The target is a bacterial WGR domain-containing protein.

Target sequence: MFDLLTIALEAHSEELNRHRRYEVSVGRDLLGDWVVWVHYGRVGTPLRELRLVSPDLEEARTVVQDRLRRRLSAPKRIGCRYTLRQLNTPNGMQLSEWVSPTMMADLV

Starting minibinder sequence: NNHNPISLDFTKAETADEYLEYIAIYKAELRQMVRDNGGKATQMVKTVWLLLSLLEAKYGEEAAQ

Structure prediction before any mutation:
């Protein structure tokens, strides 16, 4: 069983009754392809899933970075900010290869 | 299964002070990992330490207000 690099963000506003989760996970399947999972929706409900498979590391990295970068528009779009709630960094994967220091600073 | 994975979970933290408490715990765990590795920090440990330091700066400022 393969552990996944997982970055879980949540955006909460009591005023707007907004409780959203955005979870990006990445790892390799048994065939060695990169798989990116995105789970999203309202906290406490079954999350929707988006799945992308690619044999190309650079494509997978681009997808992860793009999905995380798009969350930075949340204050303007939905009135509250996503912040980091959970992180899992399995052995054999390095967070810095998927999220730059600048992006880390933007997501905290 | 994985050697030396790092997991951070702040879902039970609600206040800046609670976040700071979890950060301190996670930093202590990282310090122990370095000690267990002959005093050497792996790149993964250094990266997670950077992330925790960014979170600490954020919540430290928030707690001071």
């Amino acid at each position: 069983m393969f552990d996944l690099l997982t970055i879980a963000l949540e955006a909460h506003s009591e005023e707007l009754n907004r409780h959203r989760r955005y979870e990006v996970s990445v790892g390799r399947d048994l065939l060695g392809d990169w798989v990116v999972w995105v789970h999203y929706g309202r906290v406490g409900t079954p999350l929707r899933e988006l799945r992308l498979v690619s044999p190309d590391l650079e494509e997978a990295r681009t997808v992860v970075q793009d999905r995380l970068r798009r969350r930075l528009s949340a204050p303007k779009r939905i009135g509250c900010r996503y912040t980091l709630r959970q992180l899992n960094t399995p052995n054999g994967m390095q967070l810095s290869e998927w999220v730059s220091p600048t992006m880390m600073a933007d997501l905290v | 299964n994985n050697h030396n994975p790092i997991s951070l979970d702040f879902t039970k933290a609600e206040t800046a002070d609670e976040y700071l408490e979890y950060i301190a715990i996670y930093k202590a765990e990282l310090r122990q990992m370095v000690r267990d590795n002959g005093g050497k920090a792996t790149q993964m440990v250094k990266t997670v330490w950077l992330l925790l330091s960014l979170l600490e700066a954020k919540y430290g400022e928030e707690a001071a207000q």

All structures and binding effects described here come from computation, not from measurement.

Is complex formation predicted to be favoured or disfavoured by L8→S in the binder? Strongly disfavoured, so the starting design remains the current lead. L8 sits on the binder's strand, pairing backbones with target L87 and resting its side chain against that residue. With serine, no reliable complex is modelled. Serine has the same backbone, so the likely problem is that its small, polar side chain cannot replace leucine's hydrophobic contact.

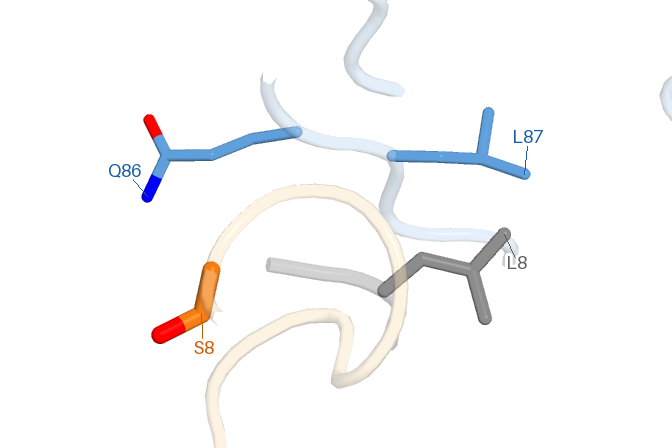
L8→S is overlaid on the earlier pose near target Q86 and L87, with the old side chain gray, the new one orange and target residues blue. These views use one predicted model apiece and draw its polar contacts as dashes; the text goes by what most predictions agree on, which may be fewer bonds.

Should a design with L8→F and L51→M bind worse than the current lead? Yes, it is predicted to bind worse, and neither change is kept. L51, on the binder's second helix, lies against target L84, while L8 meets target L87. Both replacements are hydrophobic, yet the binder cannot be placed with confidence. Shape may matter as well as greasiness, though either change could be responsible.

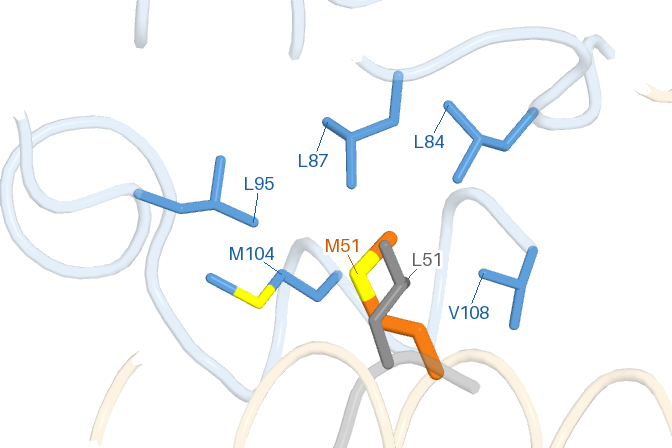
L51→M is shown among target L84, L87, L95, M104 and V108.

If Y19→H and L51→R were the only differences from the current lead, would predicted binding remain the same? No, it would fall sharply, and the pair is dropped. Y19, on the binder's first helix, hydrogen-bonds to target R85, and L51 touches target L84. The variant has no dependable pose. Burying a charge among hydrophobic residues is a plausible cause, but the histidine may contribute.

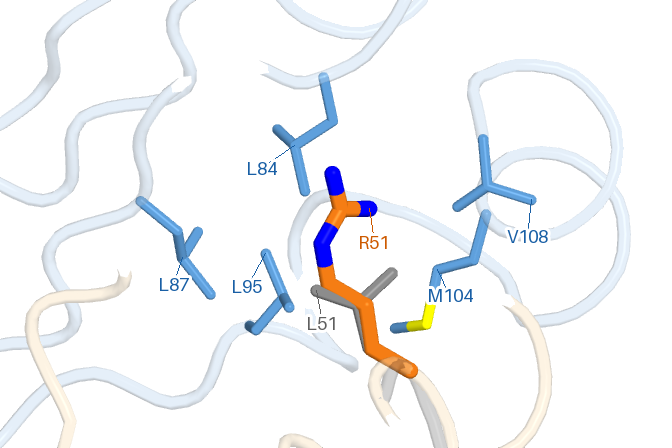
L51→R is overlaid on the earlier pose among target L84, L87, L95, M104 and V108.

Does T47→D favour or disfavour the modelled complex? It favours it greatly, and this design becomes the current lead. On the binder's second helix, threonine simply rests against target L95, S96 and M104. Aspartate stays against L95 and S96, adding hydrogen bonds to their backbones and to the S96 side chain, while binder L50 picks up contact with M104. Target L95 and S96 begin a helix, where backbone NH groups typically lack partners, so the carboxylate probably acts as a helix cap.

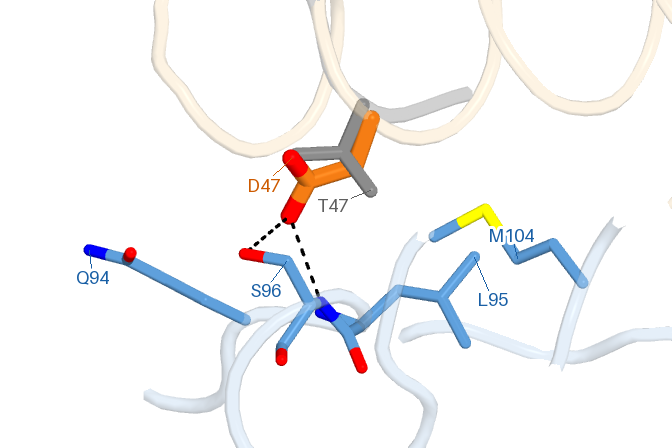
T47→D is shown with target Q94, L95, S96 and M104.

Is the D9→E design expected to bind worse than the current lead? Yes, far worse, so D9 stays. Either acid at this strand position touches and hydrogen-bonds to target Q86. Nearby, target L84 loses its contact with binder L51 and gains contacts with binder F10 and Y19. The longer side chain may shift how the binder sits, but the contacts do not explain so large a loss.

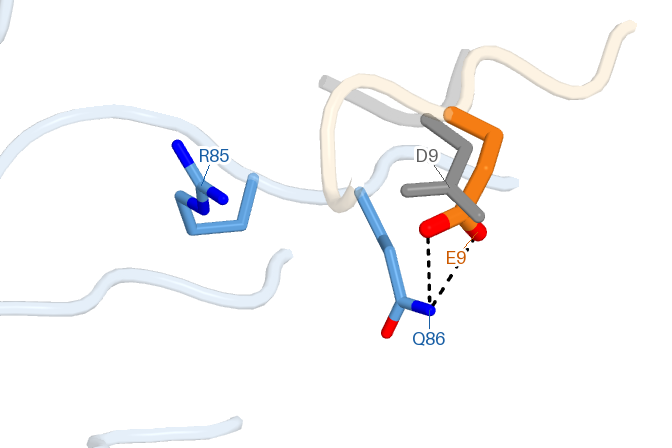
D9→E is shown beside target R85 and Q86.

With F10→L as the only difference, would predicted binding remain the same? Yes, about the same, and the current lead keeps F10. In the loop after the binder's strand, both residues pair backbones with target R85 and lean against it. Binder T11 also gains contact with R85 in the variant. An aromatic ring seems unnecessary when another moderately sized hydrophobic group is present.

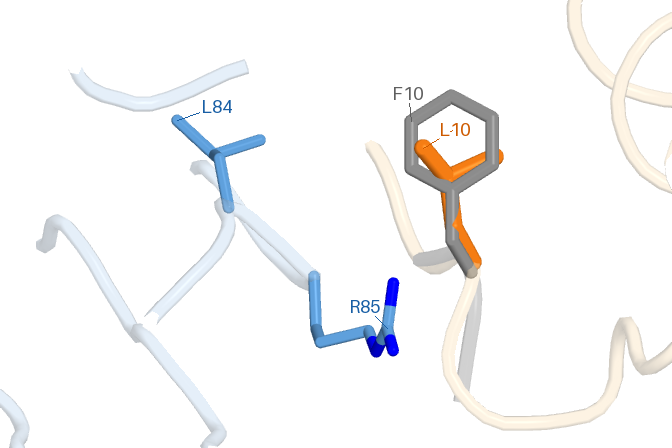
F10→L is shown beside target L84 and R85.

Do K12→Q and L51→F together favour or disfavour the predicted complex? They disfavour it and are set aside. Binder loop position 12 has no lasting contact with the target in either form. F51 keeps leucine's contacts with target L84 and M104 and reaches V108, but binder D47 loses its hydrogen bond to the backbone of target L95. The bulky ring may nudge the helix, although its effect is not isolated.

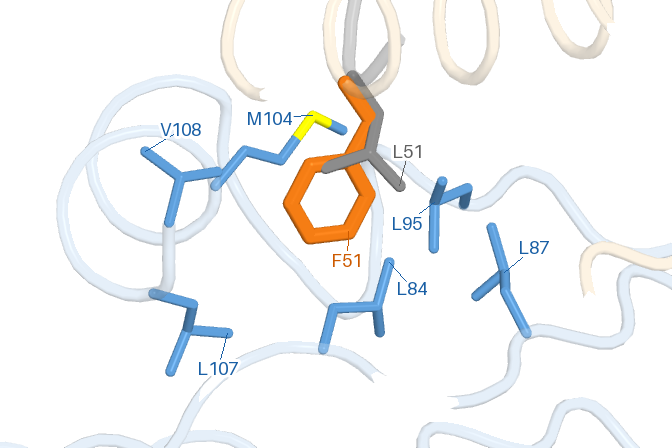
L51→F is shown among target L84, L87, L95, M104, L107 and V108.

Should the F10→W design bind worse than the current lead? Yes, much worse by prediction, so F10 is retained. Phenylalanine lies against target R85 while their backbones pair, whereas tryptophan yields no trustworthy arrangement. Since leucine is tolerated, the larger ring system is probably too big for this spot.

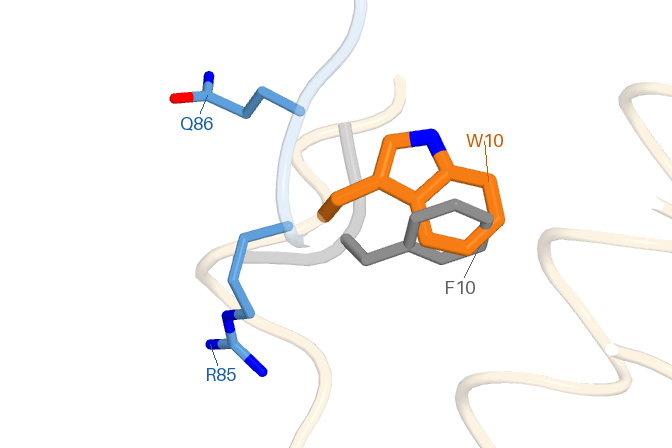
F10→W is overlaid on the earlier pose near target R85 and Q86.

If only A13→G and K58→R were introduced, would computed binding hold steady? No, it would drop steeply, and both are discarded. Binder loop residue A13 grazes target R85, and glycine forms a backbone hydrogen bond to it. On the second helix, K58 touches target V108 and hydrogen-bonds to its backbone; arginine loses these contacts while staying near the positive target R81. Binder D9 also loses its hydrogen bond to target Q86. Lost contacts, a floppier loop or both could account for the drop.

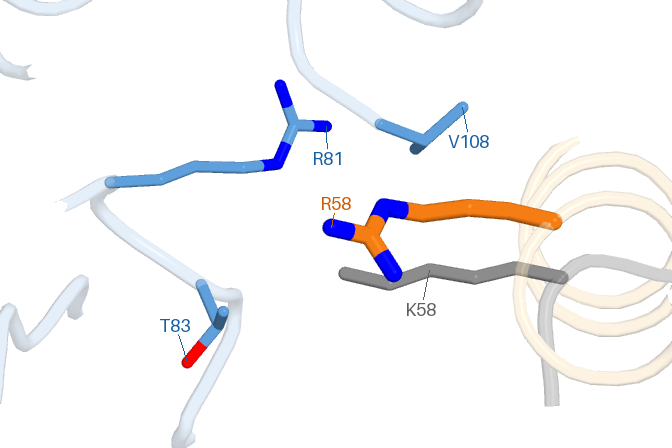
K58→R is shown with target R81, T83 and V108.

Is complex formation predicted to be favoured or disfavoured by I6→M? Neither to any clear degree, so I6 stays. This strand residue holds target T89 through backbone hydrogen bonds, which methionine preserves. Elsewhere, gains such as binder P5 against target P90 may offset losses such as binder D9 against target Q86. The backbone appears to matter more here than the side chain.

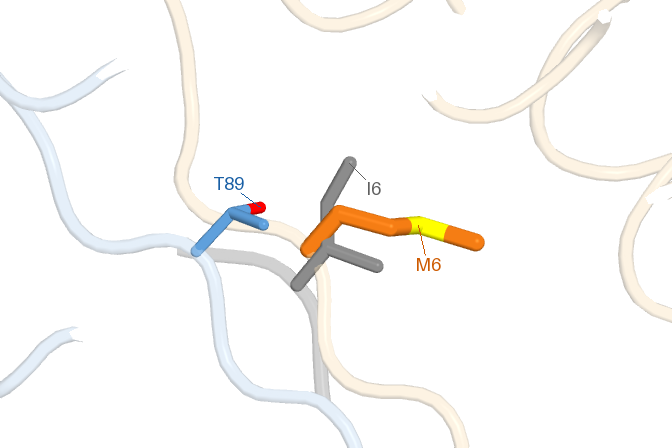
I6→M is shown beside target T89.

Is the Y19→M design expected to bind worse than the current lead? No, it should bind better, and it becomes the current lead. Tyrosine's hydrogen bond from the first helix to target R85 disappears, and methionine only brushes that residue. Meanwhile, R85 trades a hydrogen bond with the backbone of binder T11 for one with that of F10. The flexible side chain may let R85 settle more comfortably against the loop, though the contacts offer no firm explanation.

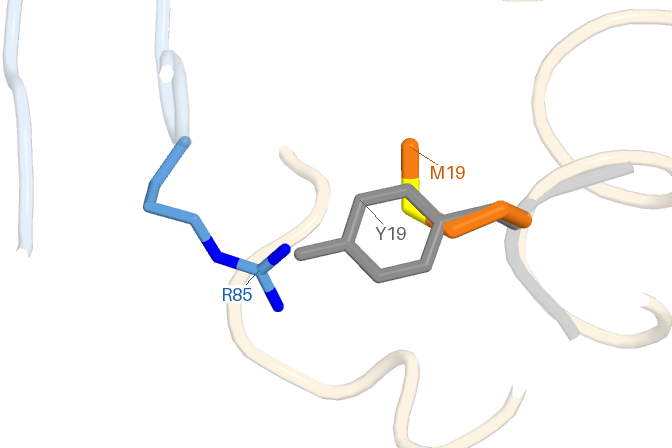
Y19→M is shown beside target R85.

With F10→D as the sole change, would predicted binding remain the same? No, it would decrease greatly, and the change is rejected. F10 covers target R85 and hydrogen-bonds to it through the backbone; with aspartate, no convincing complex emerges. An acid beside an arginine can look attractive, but this position seems to need a mid-sized hydrophobic surface, as phenylalanine and leucine provide.

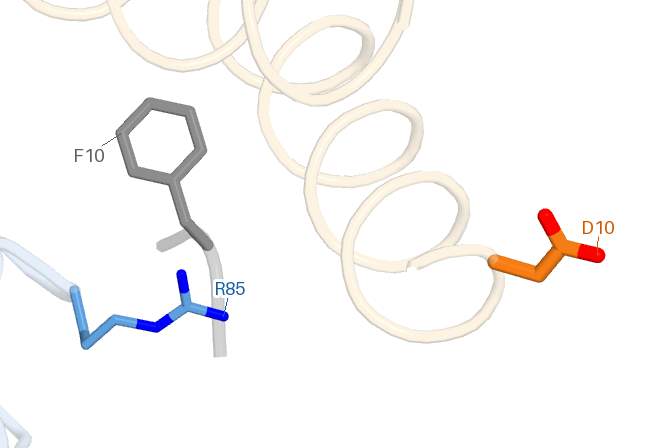
F10→D is overlaid on the earlier pose near target R85.

Does D47→K favour or disfavour the modelled complex? It heavily disfavours it, so D47 remains. Aspartate accepts hydrogen bonds from target L95 and S96, while the lysine design cannot be reliably positioned. Lysine's long, positive side chain cannot accept those bonds and is probably unwelcome at the partly positive start of a helix.

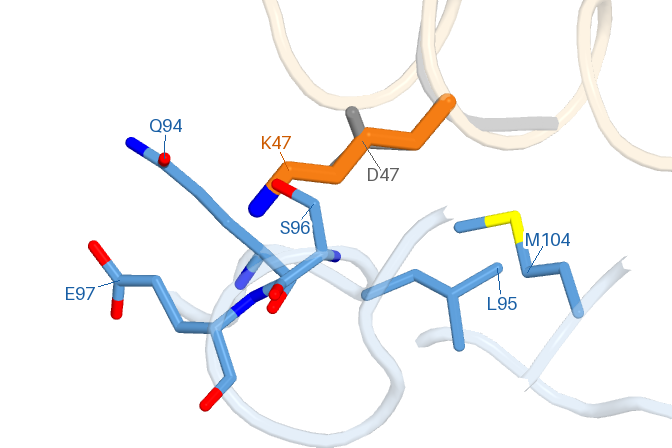
D47→K is overlaid on the earlier pose near target Q94, L95, S96, E97 and M104.

Should a design with D47→L and L51→M bind worse than the current lead? Yes, it is predicted to be far worse and is not kept. L47 touches target L95, S96 and P101 but makes none of aspartate's hydrogen bonds. M51 keeps target M104 and exchanges L84 for V108, while binder S7, Q43 and L50 lose contacts too. Removing the helix cap is a likely cost, although methionine may share the blame.

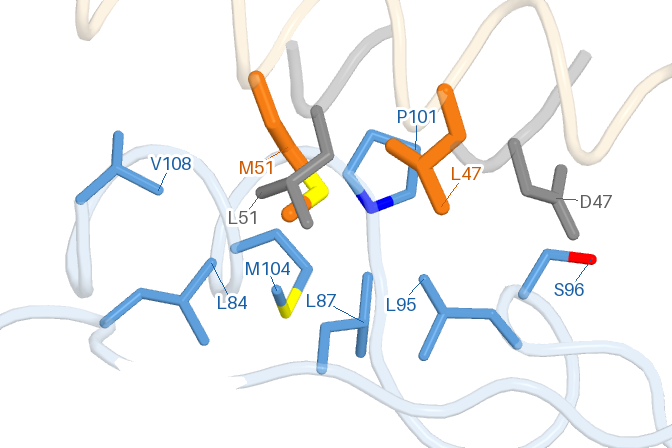
D47→L and L51→M are shown with target L84, L87, L95, S96, P101, M104 and V108.

If T11→R and M44→T were the only differences, would predicted binding remain the same? No, it would increase, and both pass into the current lead. In the binder's loop, arginine keeps threonine's contact with target Q86 and adds a hydrogen bond to it, despite approaching the positive target R21. On the second helix, M44 rests on target T89, whereas the smaller threonine only skims T89, M93 and Q94. The gain could reflect the new bond, reduced bulk or both.

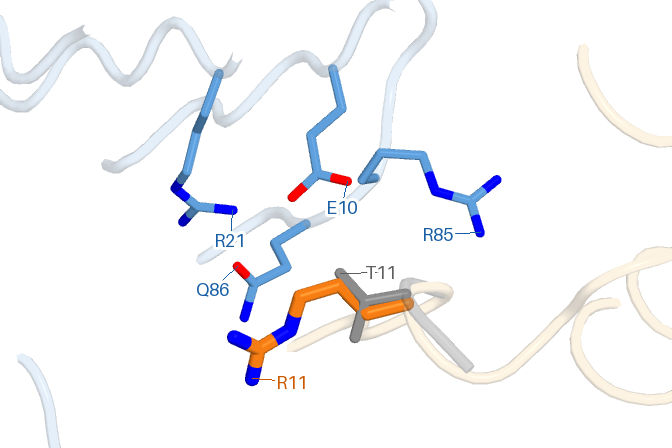
T11→R is shown with target E10, R21, R85 and Q86.

Is the predicted complex favoured or disfavoured by N4→D? Neither; it is essentially unaffected, and N4 stays. Asparagine in this early binder loop makes only glancing contact with target T89 and N91, and aspartate has no persistent partner. There is presumably little to gain or lose at this edge.

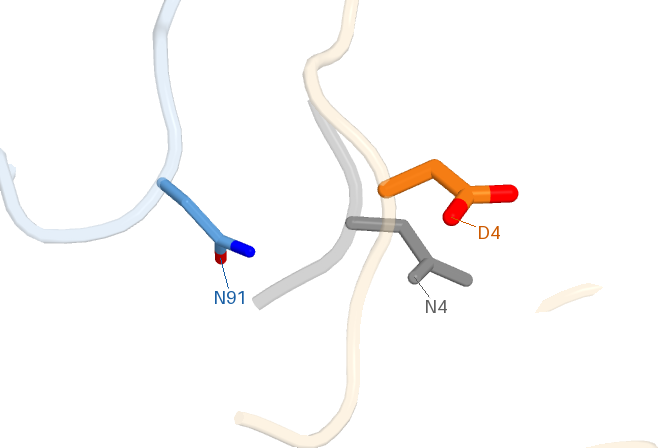
N4→D is shown near target N91.

Is a design with R11→K and K58→N expected to bind worse than the current lead? Yes, worse, so neither change is adopted. Lysine at binder position 11 loses the hydrogen bond to target Q86 and scarcely reaches it or R85. N58 retains the contact and hydrogen bond with target V108 and removes the like-charge pairing with target R81. The visible loss is at position 11, but that alone does not identify the cause.

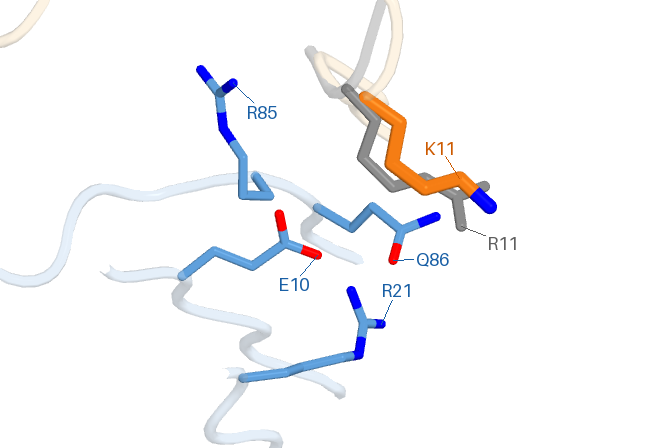
R11→K is shown with target E10, R21, R85 and Q86.

With H3→N alone, would computed binding remain the same? Yes, roughly, and the current lead keeps H3. Near the binder's N-terminus, histidine hydrogen-bonds to the backbones of target P90 and M93. Asparagine instead uses its own backbone to bond to target N91. These facing loops seem able to meet in different, comparable ways.

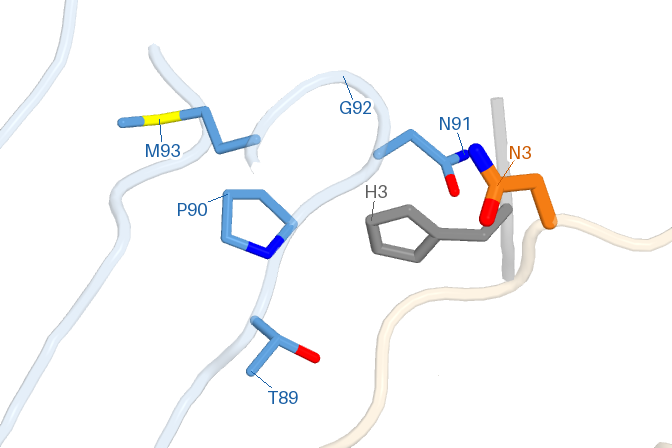
H3→N is shown with target T89, P90, N91, G92 and M93.

Does R11→S favour or disfavour the modelled complex? Neither appreciably, so R11 stays. Serine gives up the hydrogen bond to target Q86 and only lightly touches it and R85, but it also removes a positive charge near target R21. These effects may cancel. Arginine thus looks dispensable, which hints that M44→T and K58→N matter in their respective pairs, though neither is tested alone.

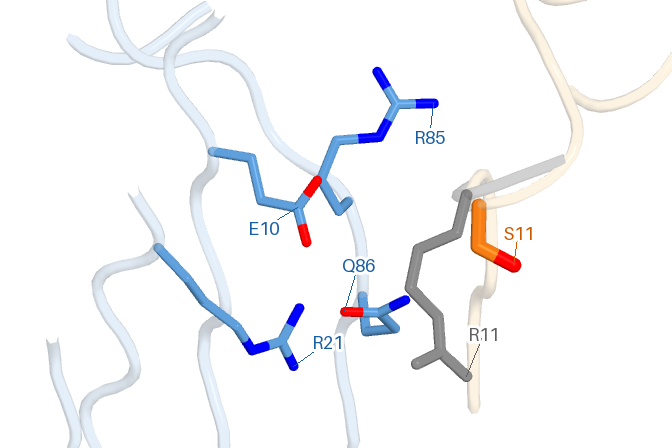
R11→S is shown with target E10, R21, R85 and Q86.

The best design overall carries T11→R, Y19→M, M44→T and T47→D. Its interface is modelled with confidence, and it is predicted to bind far better than the starting design.

Its sequence: NNHNPISLDFRKAETADEMLEYIAIYKAELRQMVRDNGGKATQTVKDVWLLLSLLEAKYGEEAAQ

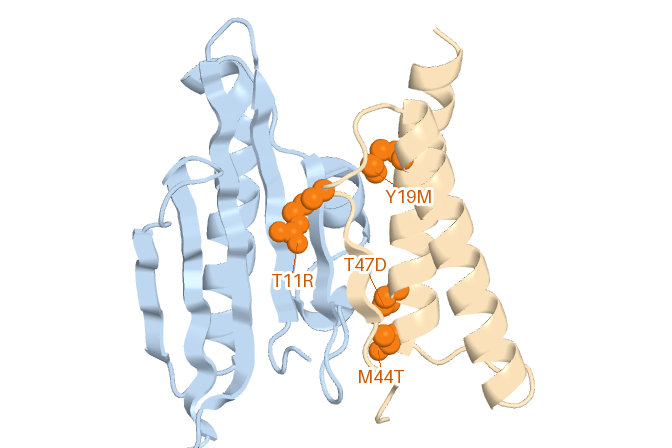
The whole final complex shows the target in pale blue and the binder in pale orange, with side chains that differ from the start as orange spheres.

The predictions favour a binder that pairs its backbone at positions 6, 8 and 10 with target T89, L87 and R85. Leucine suits position 8, phenylalanine or leucine suits position 10, and aspartate is strongly preferred to glutamate at 9. Near target R85, methionine at binder position 19 does better than tyrosine.

On the binder's second helix, the clearest preference is aspartate at 47, apparently capping the target helix at L95 and S96. Leucines at binder positions 50, 51, 54 and 55 cover the hydrophobic patch formed by target L84, P101, M104, A105 and V108. Binder L51 and K58 are worth keeping, although their replacements fare worse only in designs carrying a second change. Positions 3, 4 and 6 tolerate the substitutions tried, and 11 accepts serine.

The predictions argue against serine at 8, an acid or an oversized ring at 10, and a positive charge at 47. Leucine at 47 and charge or extra bulk at 51 are probably best avoided too.